A nanobody against a Flavobacteriaceae PUA-like domain

The target is the PUA-like domain-containing protein of ribosomal RNA small subunit methyltransferase E, from Flavobacteriaceae: MQLFHNPNISNKTKLFSFSKEESRHIVKVLRKKIGDKLDITNGMGWLFTSKIISADIKKCVVSIETKTLQPKKNQLLLLL

The starting binder is a 112-residue nanobody: EVQLVESGGGLVQAGGSLRLSCVASGISISHDVLAWYRQPPGNERDWVATIYDDETIYADSVKGRFTVSRDNAKNTLYLQMNSLEPEDTATYYCWDDKYNIWGQGTLVTVSS

Predicted structure:
Amino acid sequence: MQLFHNPNISNKTKLFSFSKEESRHIVKVLRKKIGDKLDITNGMGWLFTSKIISADIKKCVVSIETKTLQPKKNQLLLLL
Amino acid sequence: EVQLVESGGGLVQAGGSLRLSCVASGISISHDVLAWYRQPPGNERDWVATIYDDETIYADSVKGRFTVSRDNAKNTLYLQMNSLEPEDTATYYCWDDKYNIWGQGTLVTVSS
Repeated sequence: MQLFHNPNISNKTKLFSFSKEESRHIVKVLRKKIGDKLDITNGMGWLFTSKIISADIKKCVVSIETKTLQPKKNQLLLLL
Repeated sequence: EVQLVESGGGLVQAGGSLRLSCVASGISISHDVLAWYRQPPGNERDWVATIYDDETIYADSVKGRFTVSRDNAKNTLYLQMNSLEPEDTATYYCWDDKYNIWGQGTLVTVSS
């Protein structure tokens, strides 16, 4: 399970697109495809689970499936 | 029984406009993640645009020229294509994430 950090994702976000550099990494290096799952943290204790809906090398797009406020202990691990 | 059917493709001159339709049957597309893709001749299928509720995201190559929208009463997804360029020539497909189904495609040819 890959964990990505993005401070701009909020609890209202339904569609999220990665930067060009992250998109290339996800698609070319990690070889992720439509339907694959990614985790995203916003650095504020939230974990977002997501599903790839576009495996575009320049703009990888995910839909946000769940958002979870992590226990205080685990929040420090996600920030590291 | 469950289908997505695209229509509205055709031949258009560069700078022109087309509106594609994708009608769903056997399912409701309300609240689904829906997308348009296109496959240029001899190339891989490329993502074009996605809509989910009130949010839309576009490929950089079409941003500002294409608009995706949905009419839930007609169970139909649309793609308004303006300022068409020859590079937009492709077969256009709609896709529903929830059911992982594709339409048959509609061919768009943009001549210079």

Numbering runs sequentially along each chain, not by an antibody scheme. The site combines nonpolar strand residues of the target (L15, I53, V61) with its lysines K14, K51 and K59. The binder meets them with its CDR2 loop, framework residues, and parts of CDR1 and CDR3. All structures and outcomes here are computed, not measured. Each trial alters the current lead, initially the starting binder, and is compared with it.

1. Q: S28A+Y52R: keep or toss, binding-wise? A: Toss; predicted binding worsens. Binder S28 in CDR1 has no stable contact, while Y52 in CDR2 rests against target K14 and L15. The variant has no reliable pose. Arginine beside a lysine may be repelled, but the two substitutions are not separated.

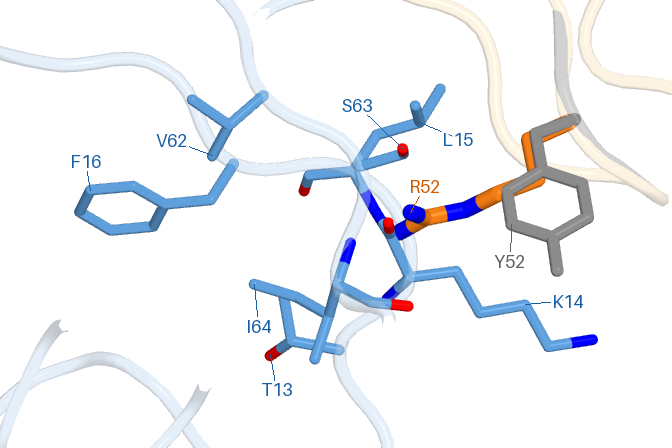
Y52R overlaid on the earlier pose near target K14 and L15, with the old side chain gray, the new one orange and target residues blue. Dashes in these pictures mark polar contacts in a single prediction; the text goes by what most predictions agree on, which may be fewer bonds.

2. Q: Would Y58E+W95I tighten or loosen the grip on the target? A: Loosen it, the model predicts. Binder Y58 in CDR2 hydrogen-bonds through its backbone to target K59, and W95 in CDR3 covers target I34 and I53. With both aromatic rings gone, no dependable pose emerges; either loss could be responsible.

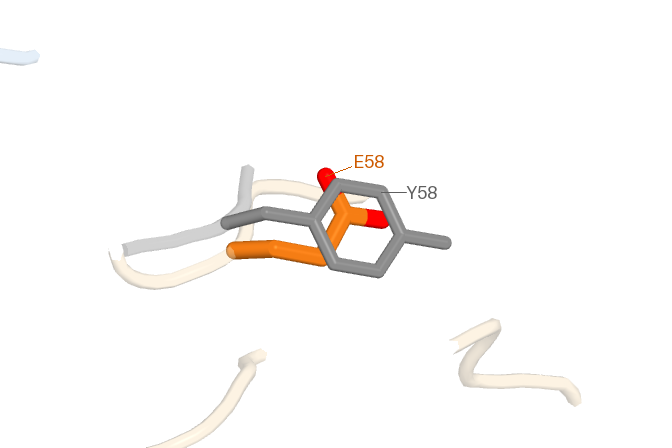
Y58E, with no target residue near enough to draw.

3. Q: If Y52P were made, would binding suffer? A: Yes, it is expected to. The tyrosine's contact with target K14 and L15 gives way to an uncertain pose. Proline offers less reach and constrains the backbone, which may distort CDR2.

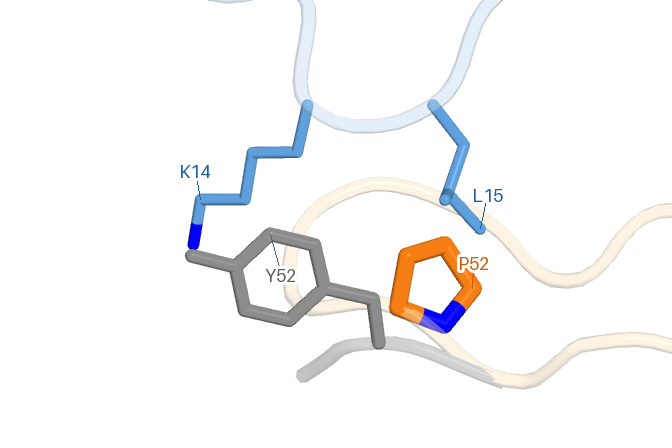
Y52P overlaid on the earlier pose, with target K14 and L15.

4. Q: Where does I51D stand relative to the current lead? A: Behind it in predicted binding. Binder I51 in CDR2 only grazes target L15, yet aspartate leaves the pose unresolved. The isoleucine may support the nanobody's own structure, a job a charge would do poorly.

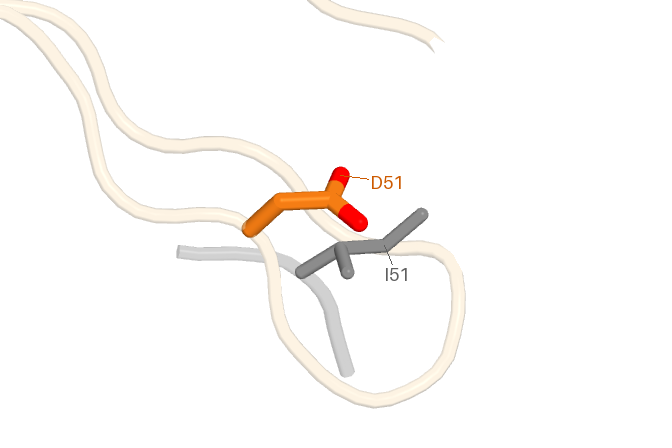
I51D, with no target residue within drawing range.

5. Q: Does Y52L+E55Q at least match the current lead? A: Yes, and surpasses it in predicted binding, becoming the new lead. Leucine keeps the tyrosine's packing against target K14 and L15. Also in CDR2, Q55 retains the hydrogen bonds to their backbone and adds one to that of target K12, though it stops packing against L15. An amide can donate as well as accept hydrogen bonds, which may help, but the credit belongs to the pair. The gain comes despite binder Y37 leaving target I34 and binder K63 nearing the like-charged target K59.

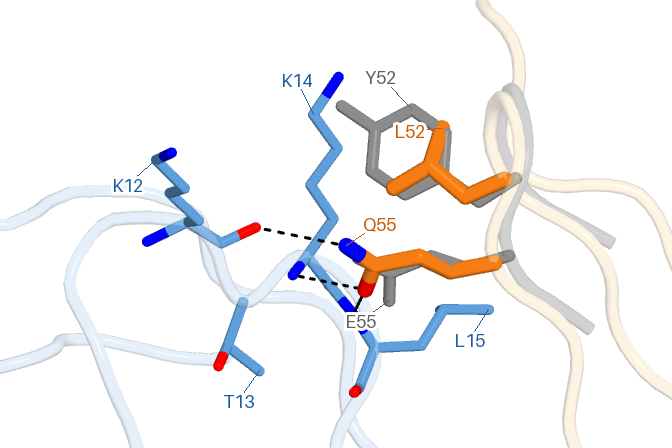
Y52L+E55Q beside target K12, T13, K14 and L15.

6. Q: How does L52S+T56I change affinity? A: It is predicted to lower it sharply. Binder L52 lies against target K14 and L15, whereas T56 in CDR2 just brushes L15. The variant finds no convincing pose. Small, polar serine plausibly gives up useful packing, although T56I may contribute.

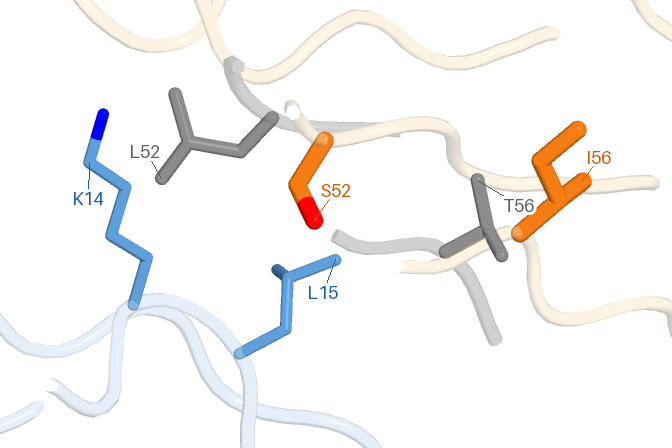
L52S+T56I with target K14 and L15.

7. Q: L52D: keep or toss? A: Toss; modelled binding is far worse, with no trustworthy pose. A salt bridge to target K14 might seem attractive, but position 52 apparently needs a sizeable uncharged side chain against L15 and the lysine's hydrocarbon stem.

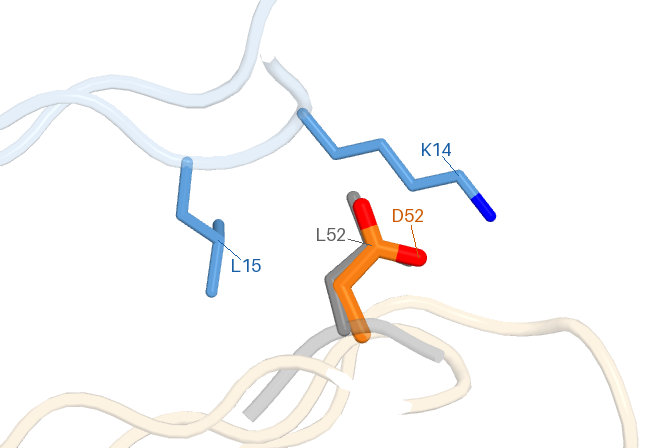
L52D with target K14 and L15.

8. Q: Would I51V tighten or loosen the grip? A: Neither, by prediction, so the lead stays. Valine skims target L15 as isoleucine does, and binder W95 loses contact with target I53 at no evident cost. A similar branched, nonpolar residue seems sufficient here.

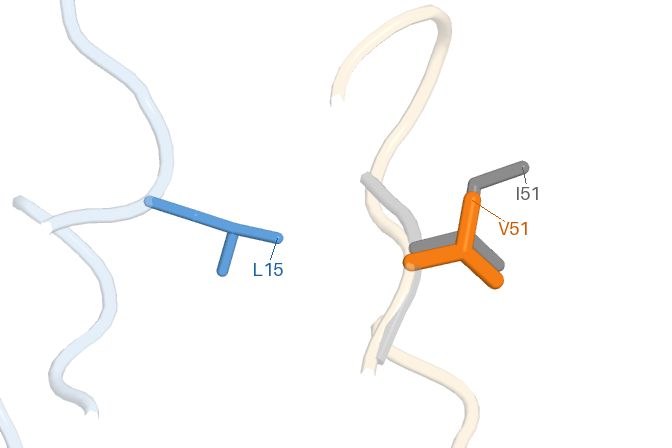
I51V near target L15.

9. Q: If T50L+D97N were made, would binding suffer? A: Yes, in the model it would. Binder T50, at the start of CDR2, touches target L15, and D97 in CDR3 forms a salt bridge with target K51. The variant cannot be placed reliably. Neutral asparagine cannot make that bridge, but leucine's share in the outcome is unknown.

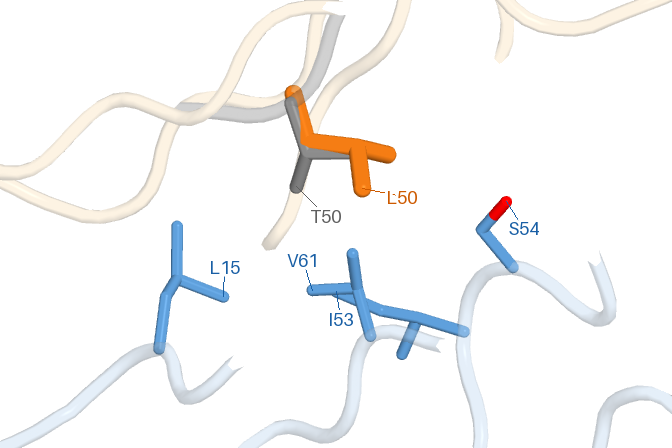
T50L among target L15, I53, S54 and V61.

10. Q: Where does T50F stand relative to the current lead? A: Far ahead in predicted binding, and it takes over as lead. Threonine touches target L15; phenylalanine instead spreads across target I53, S54 and V61, probably covering this largely nonpolar patch more fully. Binder W47 trades packing against target D56 for a hydrogen bond to it. There are apparent costs: binder D46 nears the like-charged D56, and binder V33 and W95 lose target I53 and I34, respectively.

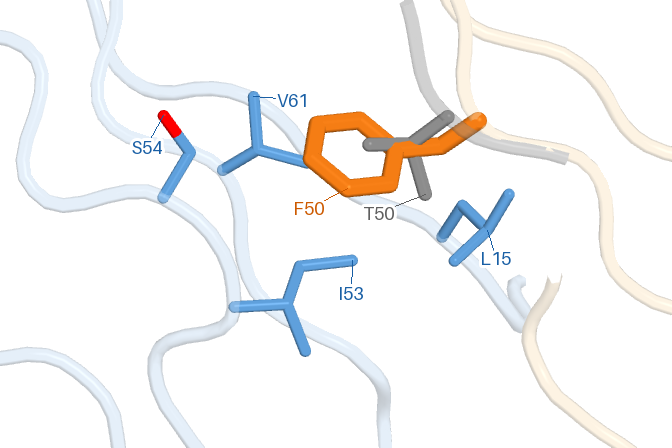
T50F among target L15, I53, S54 and V61.

11. Q: Is F50I+I57V at least as good as the current lead? A: Yes, it roughly matches it in predicted binding, without replacing it. Binder I50 keeps target I53 and V61 and swaps S54 for L15. In CDR2, the shorter V57 holds target L15 and V61 but no longer reaches F16 and S17. New contacts from binder V33 and Y37 to target I53 may compensate.

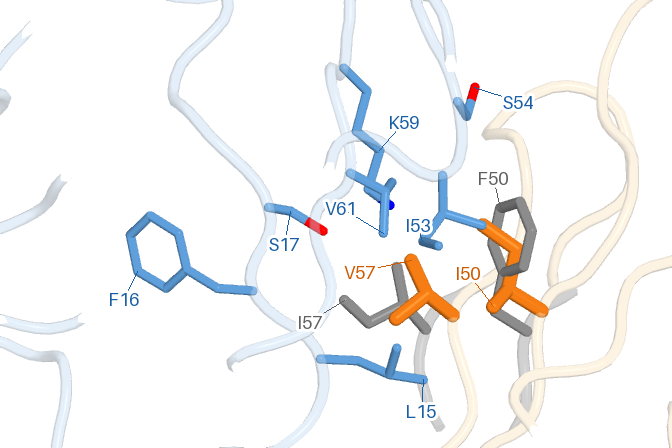
F50I+I57V with target L15, F16, S17, I53, S54 and V61.

12. Q: How does F50T+Q55E change affinity? A: The computed affinity falls steeply. Both positions revert to their starting residues. Binder T50 reaches target L15 and I53 but not S54 or V61, and E55 loses the hydrogen bond to the target K12 backbone. Trial 10 suggests that position 50 explains much of the drop; the share of position 55 is unclear.

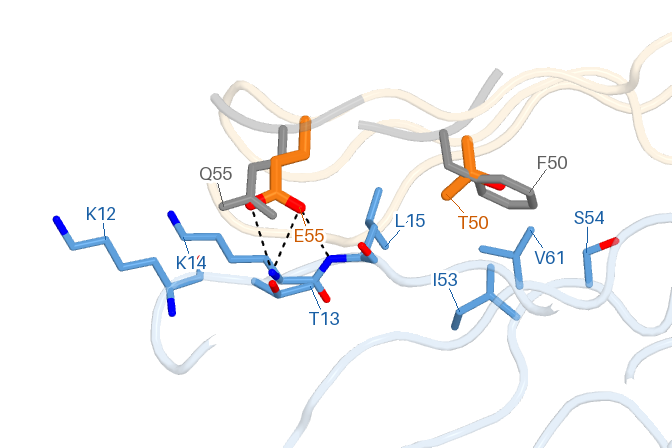
F50T+Q55E with target K12, K14, L15, I53, S54 and V61.

13. Q: I51P: keep or toss? A: Toss; predicted binding worsens greatly and the pose becomes uncertain. Losing a faint contact with target L15 hardly explains that. Proline lacks a backbone NH and may disrupt the structure that presents binder F50 and L52.

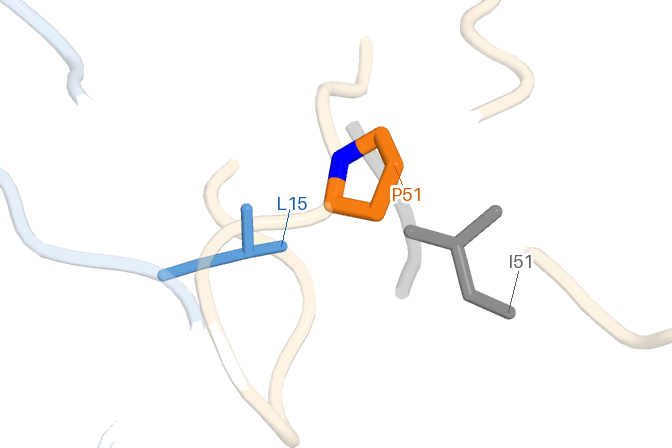
I51P overlaid on the earlier pose, near target L15.

14. Q: Would D97G tighten or loosen the grip? A: The prediction is that it loosens. The salt bridge to target K51 disappears, and glycine makes no lasting contact in its place. Binder W47 regains packing against target D56, evidently not enough to offset the loss.

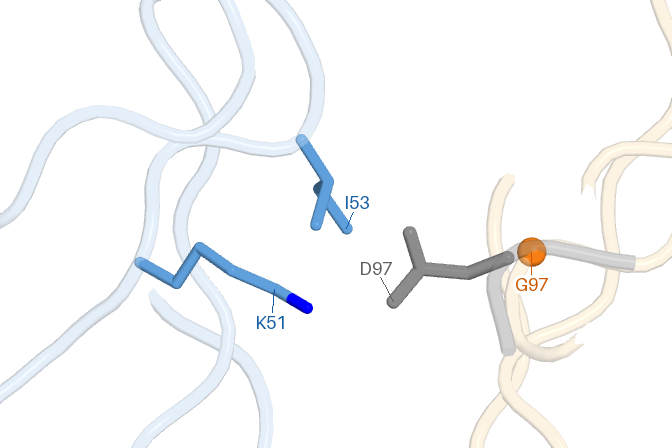
D97G near target K51 and I53.

15. Q: If Y58W were made, would binding suffer? A: No, predicted binding actually improves, and this becomes the lead. Tryptophan makes the same backbone hydrogen bond to target K59 as tyrosine, so the contacts do not explain the gain.

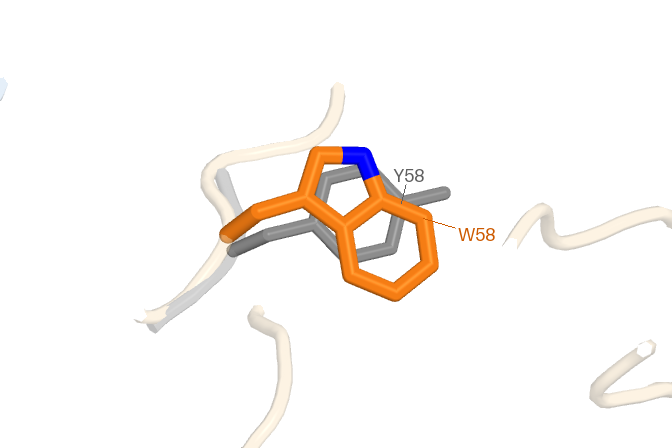
Y58W, with no target residue close enough to show.

16. Q: Where does D97E stand relative to the current lead? A: About level in predicted binding, so D97 stays. Glutamate preserves the salt bridge to target K51, suggesting that charge matters more here than exact length.

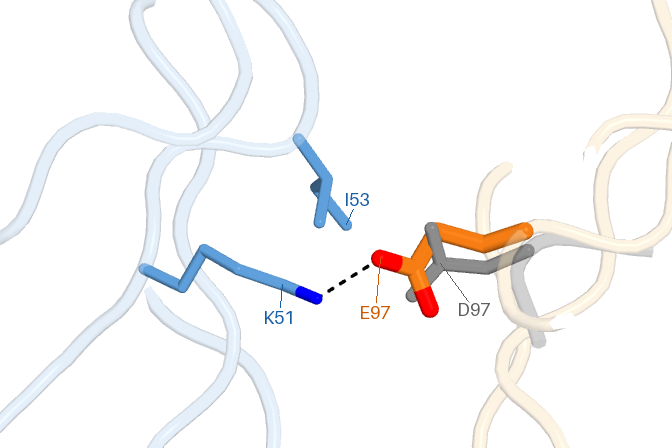
D97E near target K51 and I53.

17. Q: Does F50I do at least as well as the current lead? A: Yes, it is predicted to be about equal, and the lead keeps F50. Isoleucine again exchanges target S54 for L15 while holding I53 and V61, and binder V33 and W95 return to I53. An aromatic ring seems unnecessary. This also suggests that I57V costs little in trial 11.

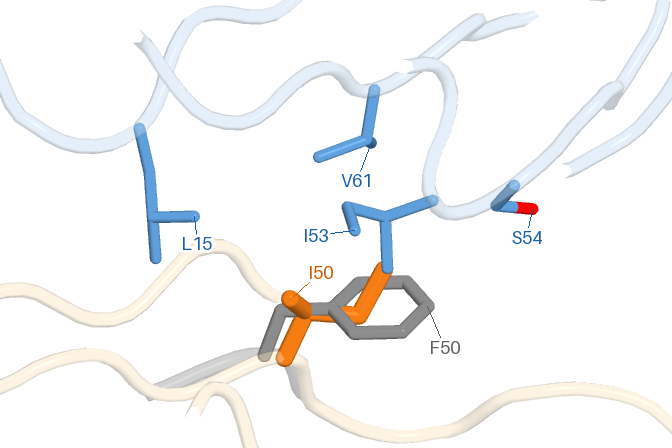
F50I among target L15, I53, S54 and V61.

18. Q: How does I57Y change affinity? A: It lowers predicted affinity a great deal. Binder I57 nestles among target L15, F16, S17 and V61, while the tyrosine variant has no credible pose. The ring is probably too bulky for a space that accepts isoleucine or valine.

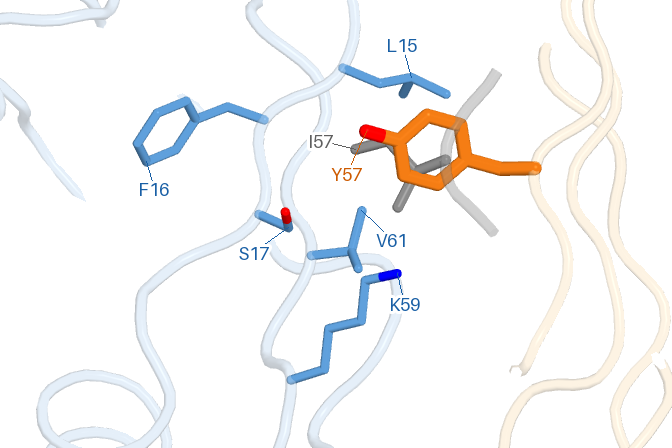
I57Y with target L15, F16, S17, K59 and V61.

19. Q: D97L: keep or toss? A: Toss; modelled binding worsens. Leucine gives up the salt bridge to target K51 and only brushes target I53. Nonpolar bulk appears to be no replacement for the charge.

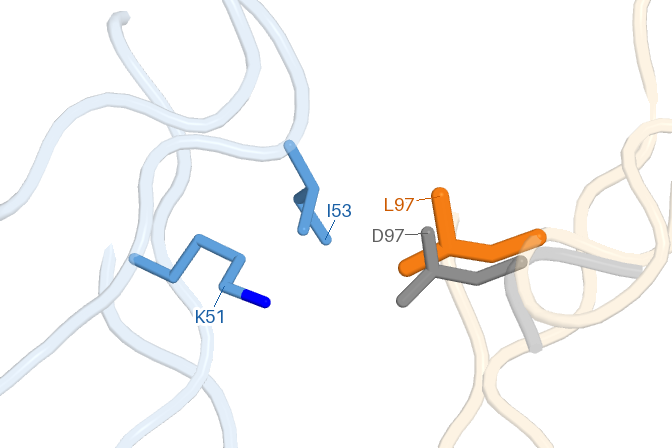
D97L near target K51 and I53.

The best design overall comes from trial 15 and carries T50F+Y52L+E55Q+Y58W. It is predicted to bind far better than the start, with a confidently modelled interface: EVQLVESGGGLVQAGGSLRLSCVASGISISHDVLAWYRQPPGNERDWVAFILDDQTIWADSVKGRFTVSRDNAKNTLYLQMNSLEPEDTATYYCWDDKYNIWGQGTLVTVSS

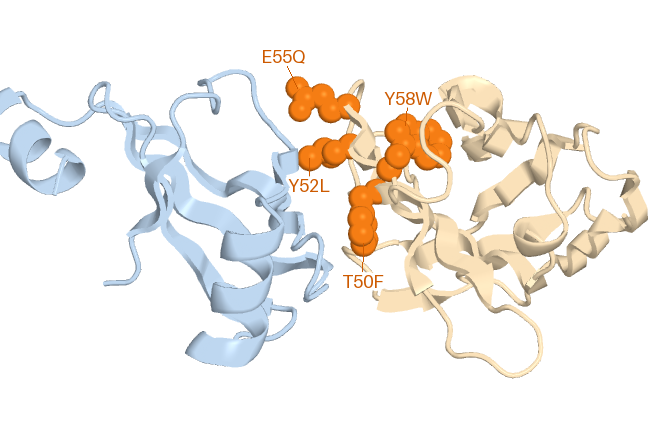
The final complex, with the target pale blue, the binder pale orange and the side chains changed from the start as orange spheres.

What does this target want from a binder? The predictions favor nonpolar cover from CDR2: phenylalanine or isoleucine at 50 over target I53 and V61, leucine at 52 against target K14 and L15, and compact isoleucine, or probably valine, at 57. They favor aspartate or glutamate at 97, facing target K51. Glutamine at 55 bonds to the target backbone, though its gain is seen only together with L52, and tryptophan is preferred at 58 for unclear reasons. Binder W47 and the salt bridges from binder D53 and D60 to target K14 and K59 complete the modelled interface but are untested.

Position 51 does best with isoleucine or valine. The predictions argue against proline or aspartate at 51 or 52, a return to threonine at 50, tyrosine at 57, and losing the negative charge at 97.